The target is a DNA-binding response regulator from Bacteroidota, possibly a single domain of it.

Target sequence: MPNTKFRLAIIEDRMPVLESLKSYFEDNTQFDLVVAAHELDELLEANWSPECLDLLLCDIGLPNKNGIEITWYIKRKFPHIQVVMFTVFDDKEHIFQALCAGAAGYLLKSTPLPEMEQLLVEVMKGGSVMSPQVARLVISHFNPALEHKVDYRHREQLTPREIEIVSLLQQGYTYKKVAETAFISVDTVKFHIRNIYGKLQVNSRSELMLKYNKPI

Starting minibinder sequence: HLTPDAILFKFLYQEMMEFRRQFLEFADEEGGLKGEEGEARVFRDFLQVIRDNAGELLARARRQFEEYLRQ

A model of the two together, with the target as the first chain:
Amino acid sequence: MPNTKFRLAIIEDRMPVLESLKSYFEDNTQFDLVVAAHELDELLEANWSPECLDLLLCDIGLPNKNGIEITWYIKRKFPHIQVVMFTVFDDKEHIFQALCAGAAGYLLKSTPLPEMEQLLVEVMKGGSVMSPQVARLVISHFNPALEHKVDYRHREQLTPREIEIVSLLQQGYTYKKVAETAFISVDTVKFHIRNIYGKLQVNSRSELMLKYNKPI
Amino acid sequence: HLTPDAILFKFLYQEMMEFRRQFLEFADEEGGLKGEEGEARVFRDFLQVIRDNAGELLARARRQFEEYLRQ
Repeated sequence: MPNTKFRLAIIEDRMPVLESLKSYFEDNTQFDLVVAAHELDELLEANWSPECLDLLLCDIGLPNKNGIEITWYIKRKFPHIQVVMFTVFDDKEHIFQALCAGAAGYLLKSTPLPEMEQLLVEVMKGGSVMSPQVARLVISHFNPALEHKVDYRHREQLTPREIEIVSLLQQGYTYKKVAETAFISVDTVKFHIRNIYGKLQVNSRSELMLKYNKPI
Repeated sequence: HLTPDAILFKFLYQEMMEFRRQFLEFADEEGGLKGEEGEARVFRDFLQVIRDNAGELLARARRQFEEYLRQ
């Protein structure tokens, strides 16, 4: 079966932002921008078929019906359309309400456009769309006990298993030796190391050793 | 290229969307989705239902995440 572009719509009332998005997606290889609107009514009046739209990128701060209300409406009327917030609002309450409305993702306008595109592709694959920072915020919101019991002054956000693996790496263990010591497969070690690097914002073992020269 | 938190969020999102689907079937059967006022009330009610069930939804998501890790 041939791969086709995902059909994208955008709702954004700020002209410079909307024009920037239109320009970015004009000859895009992953997405076909089929509608660009300033508000919901403009989107609904455009010449498109609901079954032909895959993804809606929507701002929250719109003058009439805000993006959370739009998300609730779209997901009720057209449940196959995935909705992703693209917004300046970064507080827990806006994120929580957007997810409850049915949003599959939540992107801050500070997100570089190529990174935004990659996350939108992940939504179309049925995955998460949140940056690691936003994902951690959402998860903590769903677990008040975690907020109580985590010493956030020392938050590396590593699990006990990840702490063990980092310790072994800091001692100079190979991936194979880490796997043997932790009683897991080498592939499982590689999975943990990728997650550790993401959490610690490093890209290599050398960078890990330079930034974190003491036991975590 | 997904972090553990992103994977856990994926499972949480799946649990939330199934919970939302079930809630909306109930709300629709009760006639609560009539008009703009009804839509707003149903959404406010759903927000509270999620808050009341947040721990269970996260627990379900964590169980799926733990199973994912065993593979």

Every structure and effect described here is a computational prediction, unconfirmed by experiment.

The first candidate makes the replacements Asp5Lys/Glu39Val in the template, meaning the best design so far, here the starting one. Binder Asp5, in helix 1, lies against target Arg136 and Ile139, while Glu39, in helix 2, hydrogen-bonds to target Trp72 and forms a salt bridge with Arg76. This pair is predicted to underperform the template. Both new side chains only graze the target. Removing two acidic groups beside target arginines, and making one site positive, probably spoils the charge match, though the cost cannot be assigned to either replacement.

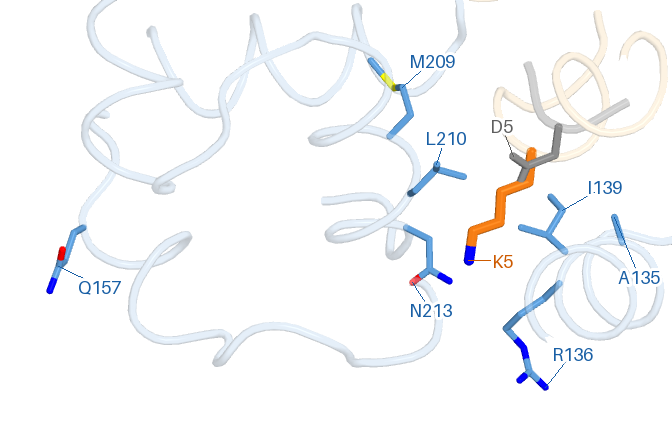
Asp5Lys near target Ala135, Arg136 and Ile139, with the old side chain gray, the new one orange and target residues blue. Here and below, any dashes link polar atoms that lie close in one sampled model; the text goes by what most predictions agree on, which may be fewer bonds.

Pro4Trp/Leu12Arg alters helix 1, where Pro4 has no lasting target contact and Leu12 rests on target Phe142. In comparison to the template, this binder shows a large predicted loss of affinity. No reliable bound arrangement emerges, so new contacts cannot be read. A charge forced against a hydrophobic surface is a likely cause, but the bulky tryptophan may contribute.

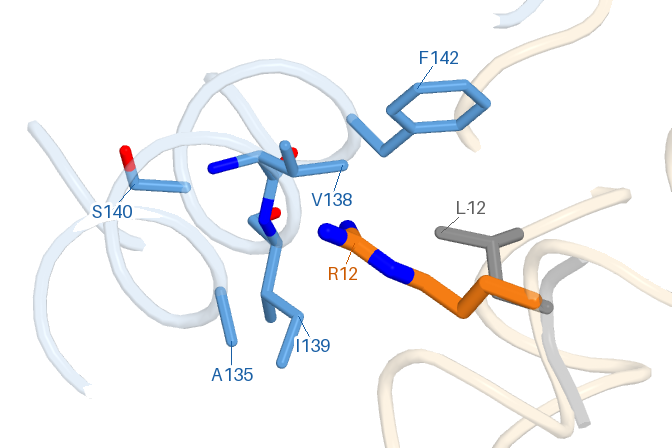
Leu12Arg, laid onto the template's pose, near target Val138, Ile139 and Phe142.

Phe9Trp/Leu12Val again replaces the leucine on target Phe142, along with binder Phe9, which sits among target Leu99, Ser128, Met130, Ala135 and Val138. Carrying both, the binder is predicted to be impaired in binding relative to the template. Trp9 keeps those neighbours and adds a hydrogen bond to Ser128, but Val12 scarcely reaches Phe142, and binder Ile50 loses that ring too. Thinner packing around Phe142 may be responsible, as may the larger ring at position 9.

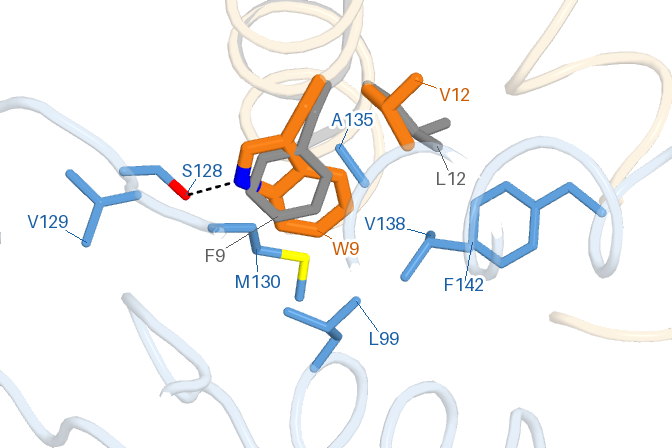
Phe9Trp/Leu12Val with target Leu99, Ser128, Met130 and Phe142.

Leu24Met replaces a helix 1 residue that touches target Trp72 and Arg76. With it in place, the modelled binder plausibly binds about as well as the template. Met24 keeps only Trp72, and binder Glu39 loses its hydrogen bond to that tryptophan. Another hydrophobic side chain of similar size seems adequate here.

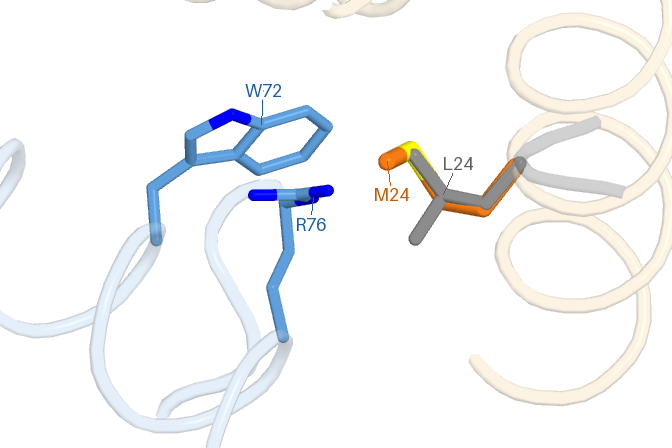
Leu24Met beside target Trp72 and Arg76.

Ile50Gln changes a helix 2 residue nestled against target Phe96, Cys100 and Phe142. The candidate is predicted to roughly match the template. Gln50 retains Phe96 and Cys100 but leaves Phe142, and a few packing contacts lapse elsewhere. The methylene groups of glutamine may supply enough of the nonpolar surface that isoleucine offers.

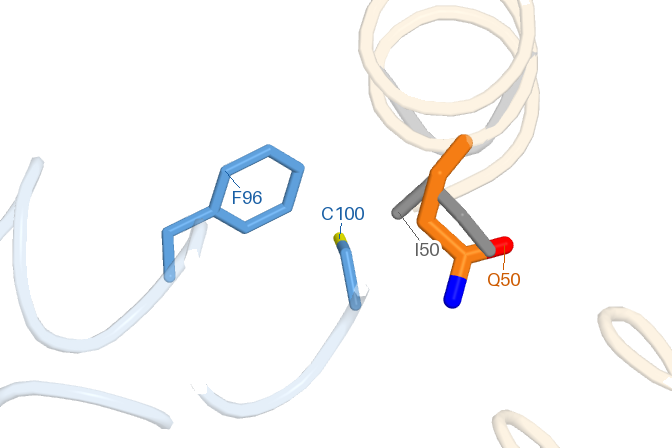
Ile50Gln beside target Phe96 and Cys100.

Leu8Tyr/Lys10His acts on helix 1, where Leu8 touches target Ile139 and Lys10 brushes target Gly126 and Ser128. Compared with the template, the binder shows essentially no change in computed affinity. Tyr8 keeps Ile139 and hydrogen-bonds to target Glu147, while His10 hydrogen-bonds to Ser128. These bonds may do little more than repay the cost of taking polar groups out of water.

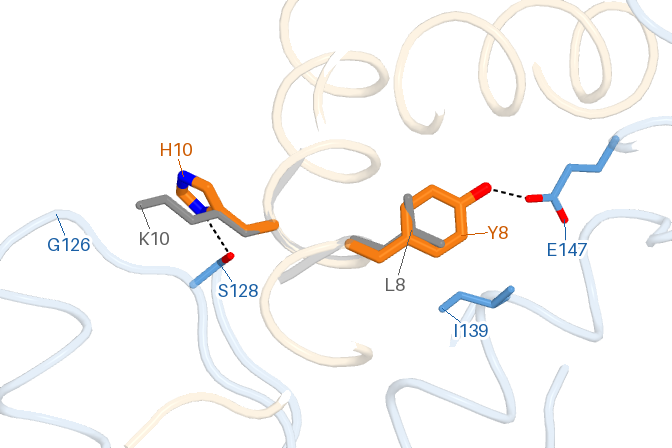
Leu8Tyr/Lys10His with target Gly126, Ser128, Ile139 and Glu147.

Leu47Phe puts an aromatic ring in helix 2, where the leucine meets target Gln97 and Cys100. Carrying it, the binder is impaired in predicted binding relative to the template. Phe47 touches the same two residues, so the contacts do not explain the result. The larger, more rigid side chain may fit less comfortably.

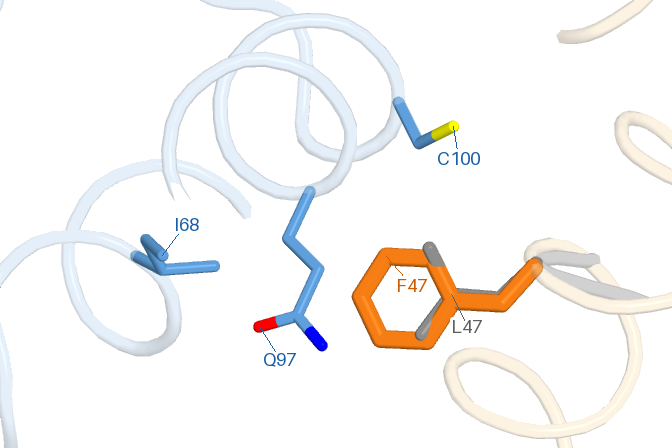
Leu47Phe near target Ile68, Gln97 and Cys100.

Leu12Ile/Gly55Ser changes two binder residues by target Phe142: Leu12 lies on the ring, and Gly55, in helix 2, just skims it. With both in place, the binder is expected to bind much as the template does. Ile12 stays on Phe142, and Ser55 makes no stable contact. Set beside the valine and arginine candidates, this suggests that position 12 suits a hydrophobic side chain about the size of leucine.

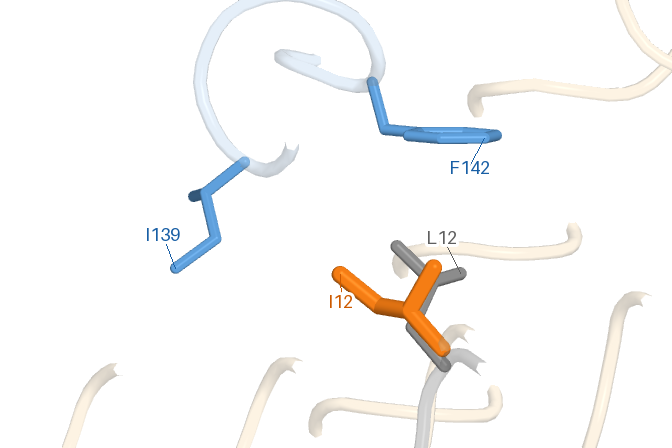
Leu12Ile beside target Ile139 and Phe142.

Leu47Gln swaps the leucine on target Gln97 and Cys100 for a polar amide. This replacement is predicted to outperform the template and is carried forward. The binder shifts on the target, bringing Gln47 against Phe96 and Cys100, while some packing on target Trp72 and Arg76 is lost. A flexible, polar side chain may let helix 2 settle more favorably, although no single contact accounts for the gain.

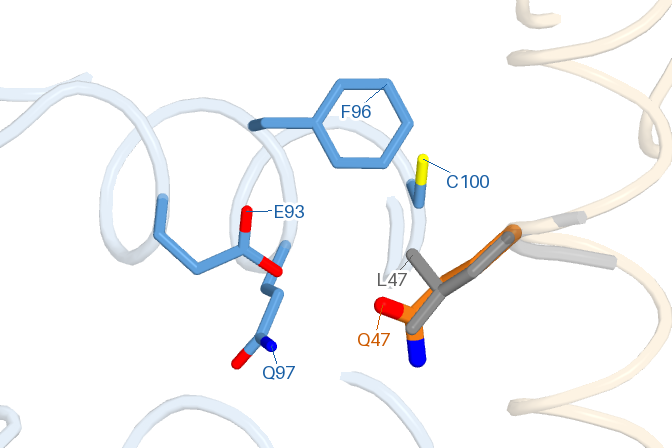
Leu47Gln among target Glu93, Phe96, Gln97 and Cys100.

Tyr13Phe/Asp45Glu changes both helices. Binder Tyr13 lies against target Leu99, Ala103, Ala104 and Ser128 and hydrogen-bonds to the backbone of Gly102 and Ala103, whereas binder Asp45 has no regular partner. In comparison to the new template, predicted affinity is about the same. Phe13 keeps the packing without the hydrogen bonds, and Glu45 bonds to target Ser185 and Thr188. Either the ring matters more than its hydroxyl, or the new bonds offset the lost ones.

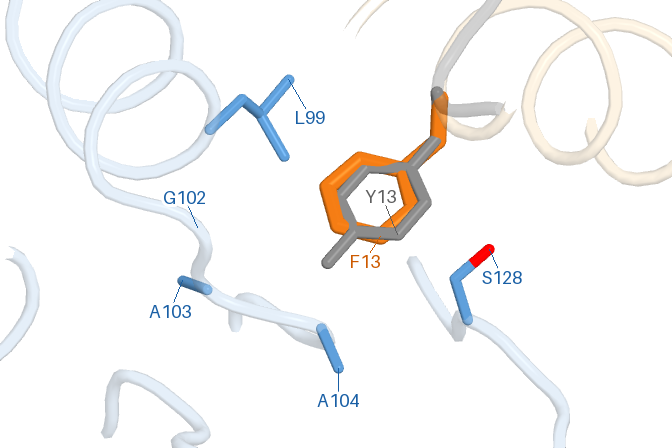
Tyr13Phe with target Leu99, Gly102, Ala103, Ala104 and Ser128.

Phe43Ser/Gln47Met falls in helix 2, where Phe43 fits against target Ile68, Trp72, Cys100 and Ala101, and Gln47 against target Phe96 and Cys100. Carrying this pair, the binder is predicted to bind less well than the template. Ser43 reaches only Trp72, while Met47 touches target Gln97 and Cys100, as leucine does in the starting design. Vacating a hydrophobic patch is a likely cost, but the favorable glutamine is removed at the same time.

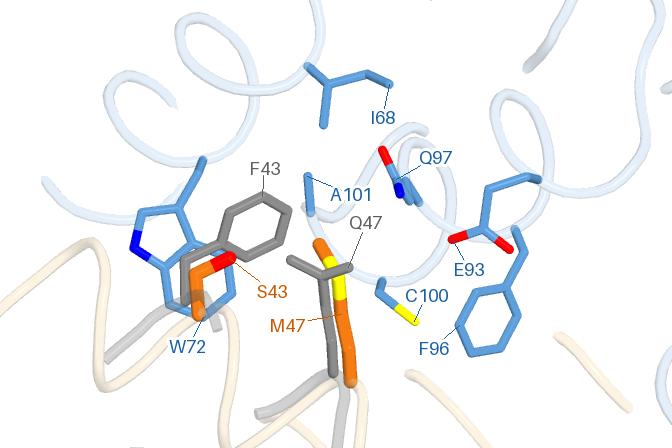
Phe43Ser/Gln47Met with target Ile68, Trp72, Phe96, Gln97 and Cys100.

Ala6Gln/Phe19Leu replaces two helix 1 residues that have no persistent contact with the target. With these in place, the modelled binder plausibly binds better than the template, and both are carried forward. Gln6 hydrogen-bonds to the backbone of target Met130 and lies along Ser131 and Pro132, while Leu19 meets target Phe191. Binder Arg20 and Leu33 also regain target Trp72 and Arg76, respectively. The interface appears to gain both a polar anchor and a hydrophobic contact, and either could supply the benefit.

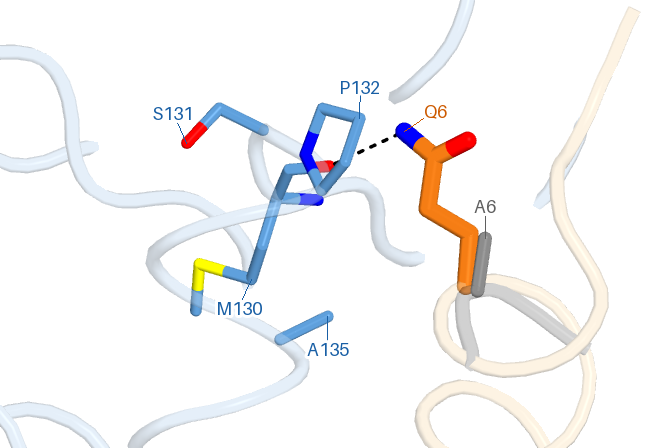
Ala6Gln near target Met130, Ser131, Pro132 and Ala135.

Lys10Asn/Leu58Ile changes the lysine that skims target Gly126 and Ser128, and a helix 2 leucine on target Phe142. This set is predicted to stand about level with the template. Asn10 hydrogen-bonds to Ser128 and Ile58 keeps Phe142, while binder Gln48 and Asp52 pick up target Ile184 and His192, respectively. As with histidine at position 10, a bond to Ser128 seems to add little.

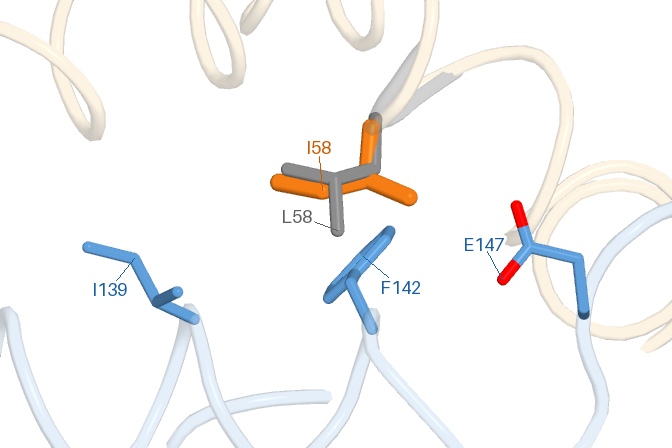
Leu58Ile near target Ile139, Phe142 and Glu147.

Glu25Lys/Leu33Ile reverses a helix 1 charge that lightly touches target Arg194 and reshapes a loop residue resting on target Arg76. Compared with the template, the binder shows no appreciable change in predicted affinity. Lys25 has no stable partner, and Ile33 only grazes Arg76. Binder Asp28 gains a salt bridge to Arg76 as binder Glu30 loses one to target Lys190, so the changes may roughly cancel.

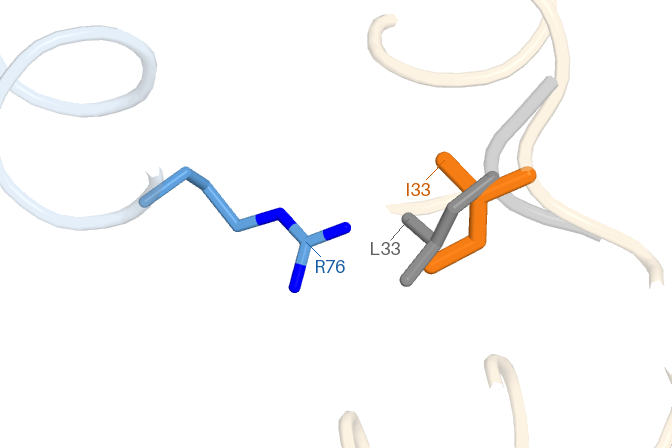
Leu33Ile beside target Arg76.

Phe9Lys/Leu19Arg puts two positive charges in helix 1, where Phe9 contacts target Leu99, Met130, Ala135 and Val138, and Leu19 contacts target Phe191. Carrying them, the binder is impaired in computed binding relative to the template. Lys9 hydrogen-bonds to target Ser128 and keeps some packing but loses Leu99, and Arg19 finds no lasting partner. Both sites are largely nonpolar and probably suit charges poorly, though the two effects are not separated.

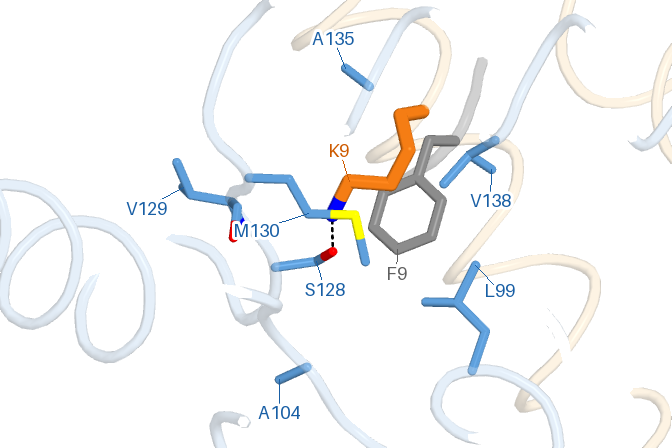
Phe9Lys among target Leu99, Ser128, Met130, Ala135 and Val138.

Arg62Ala shortens a helix 2 residue that forms a salt bridge with target Glu147. With alanine in place, the binder is expected to bind about as well as the template. Ala62 has no regular target contact, while binder Asp52 gains a hydrogen bond to target His192. The salt bridge seems dispensable, or its loss is compensated.

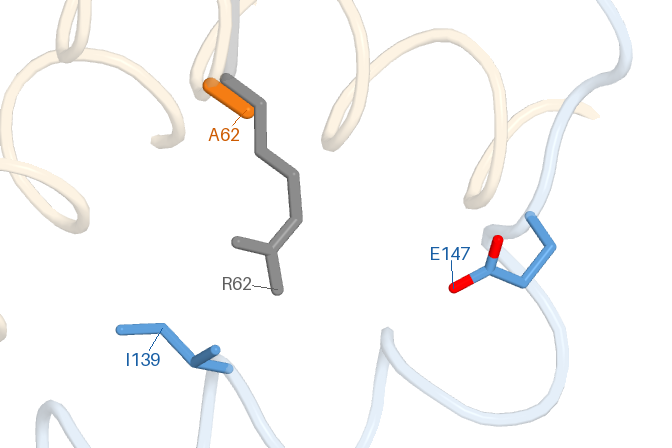
Arg62Ala near target Ile139 and Glu147.

Lys10Arg/Gly32Leu replaces the lysine loosely touching target Gly126 and Ser128, and a loop glycine with no stable contact. This pair is predicted to outperform the template and is kept. Arg10 forms a salt bridge with target Glu122, hydrogen-bonds to the backbone of Glu122 and Ser128, and lies against Gly126. Leu32 meets target Asp187. Binder Gln48 and Asp52 also gain contacts, but the same ones appear with Lys10Asn/Leu58Ile without a net benefit. Arginine's reach and multiple hydrogen-bond donors offer a reasonable explanation, although Leu32 may share the credit.

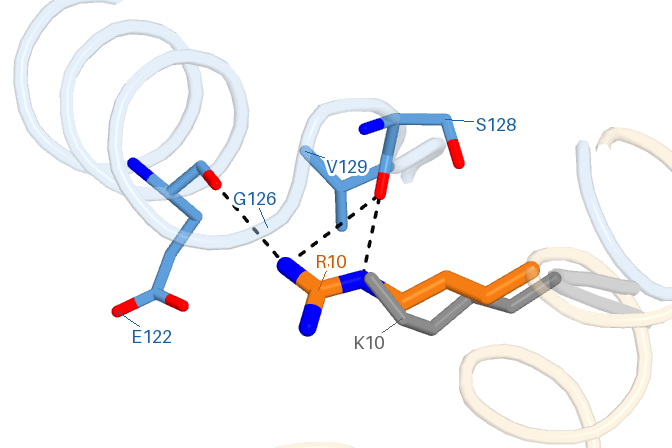
Lys10Arg with target Glu122, Gly126, Ser128 and Val129.

The best design overall carries Ala6Gln/Lys10Arg/Phe19Leu/Gly32Leu/Leu47Gln. It is predicted to bind far better than the starting design, and its interface is modelled with confidence.

Final sequence: HLTPDQILFRFLYQEMMELRRQFLEFADEEGLLKGEEGEARVFRDFQQVIRDNAGELLARARRQFEEYLRQ

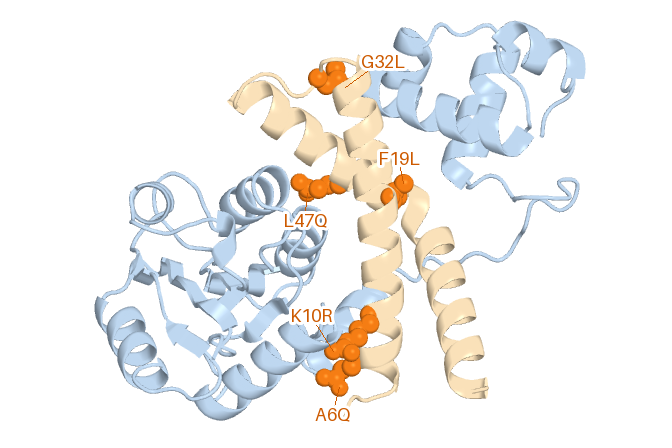
The whole final complex, with the target pale blue, the binder pale orange and the side chains that differ from the start as orange spheres.

The predictions favor a binder whose two helices cover the target's hydrophobic surface. Phenylalanine at binder position 9 suits target Leu99, Met130 and Val138, leucine or isoleucine at 12 suits target Phe142, and an aromatic ring at 13 suits target Leu99, Ala103 and Ala104. Leucine at 19 reaches target Phe191, and phenylalanine at 43 covers target Ile68, Trp72, Cys100 and Ala101. At 47, glutamine is preferred to leucine, and leucine to phenylalanine, an order that rests on single replacements.

Around this core, the favored design places glutamine at 6 by the backbone of target Met130, arginine at 10 by target Glu122, leucine at 32 by target Asp187, and acidic residues at 5 and 39 facing target Arg136 and Arg76. Binder positions 8, 24, 33, 50, 58 and 62 tolerate the replacements tried, and an extra hydrogen bond does not reliably raise predicted affinity. Judging from paired replacements, the predictions disfavor positive charges at 9, 12 and 19, smaller side chains at 12 and 43, and removal of the acids facing the target's arginines.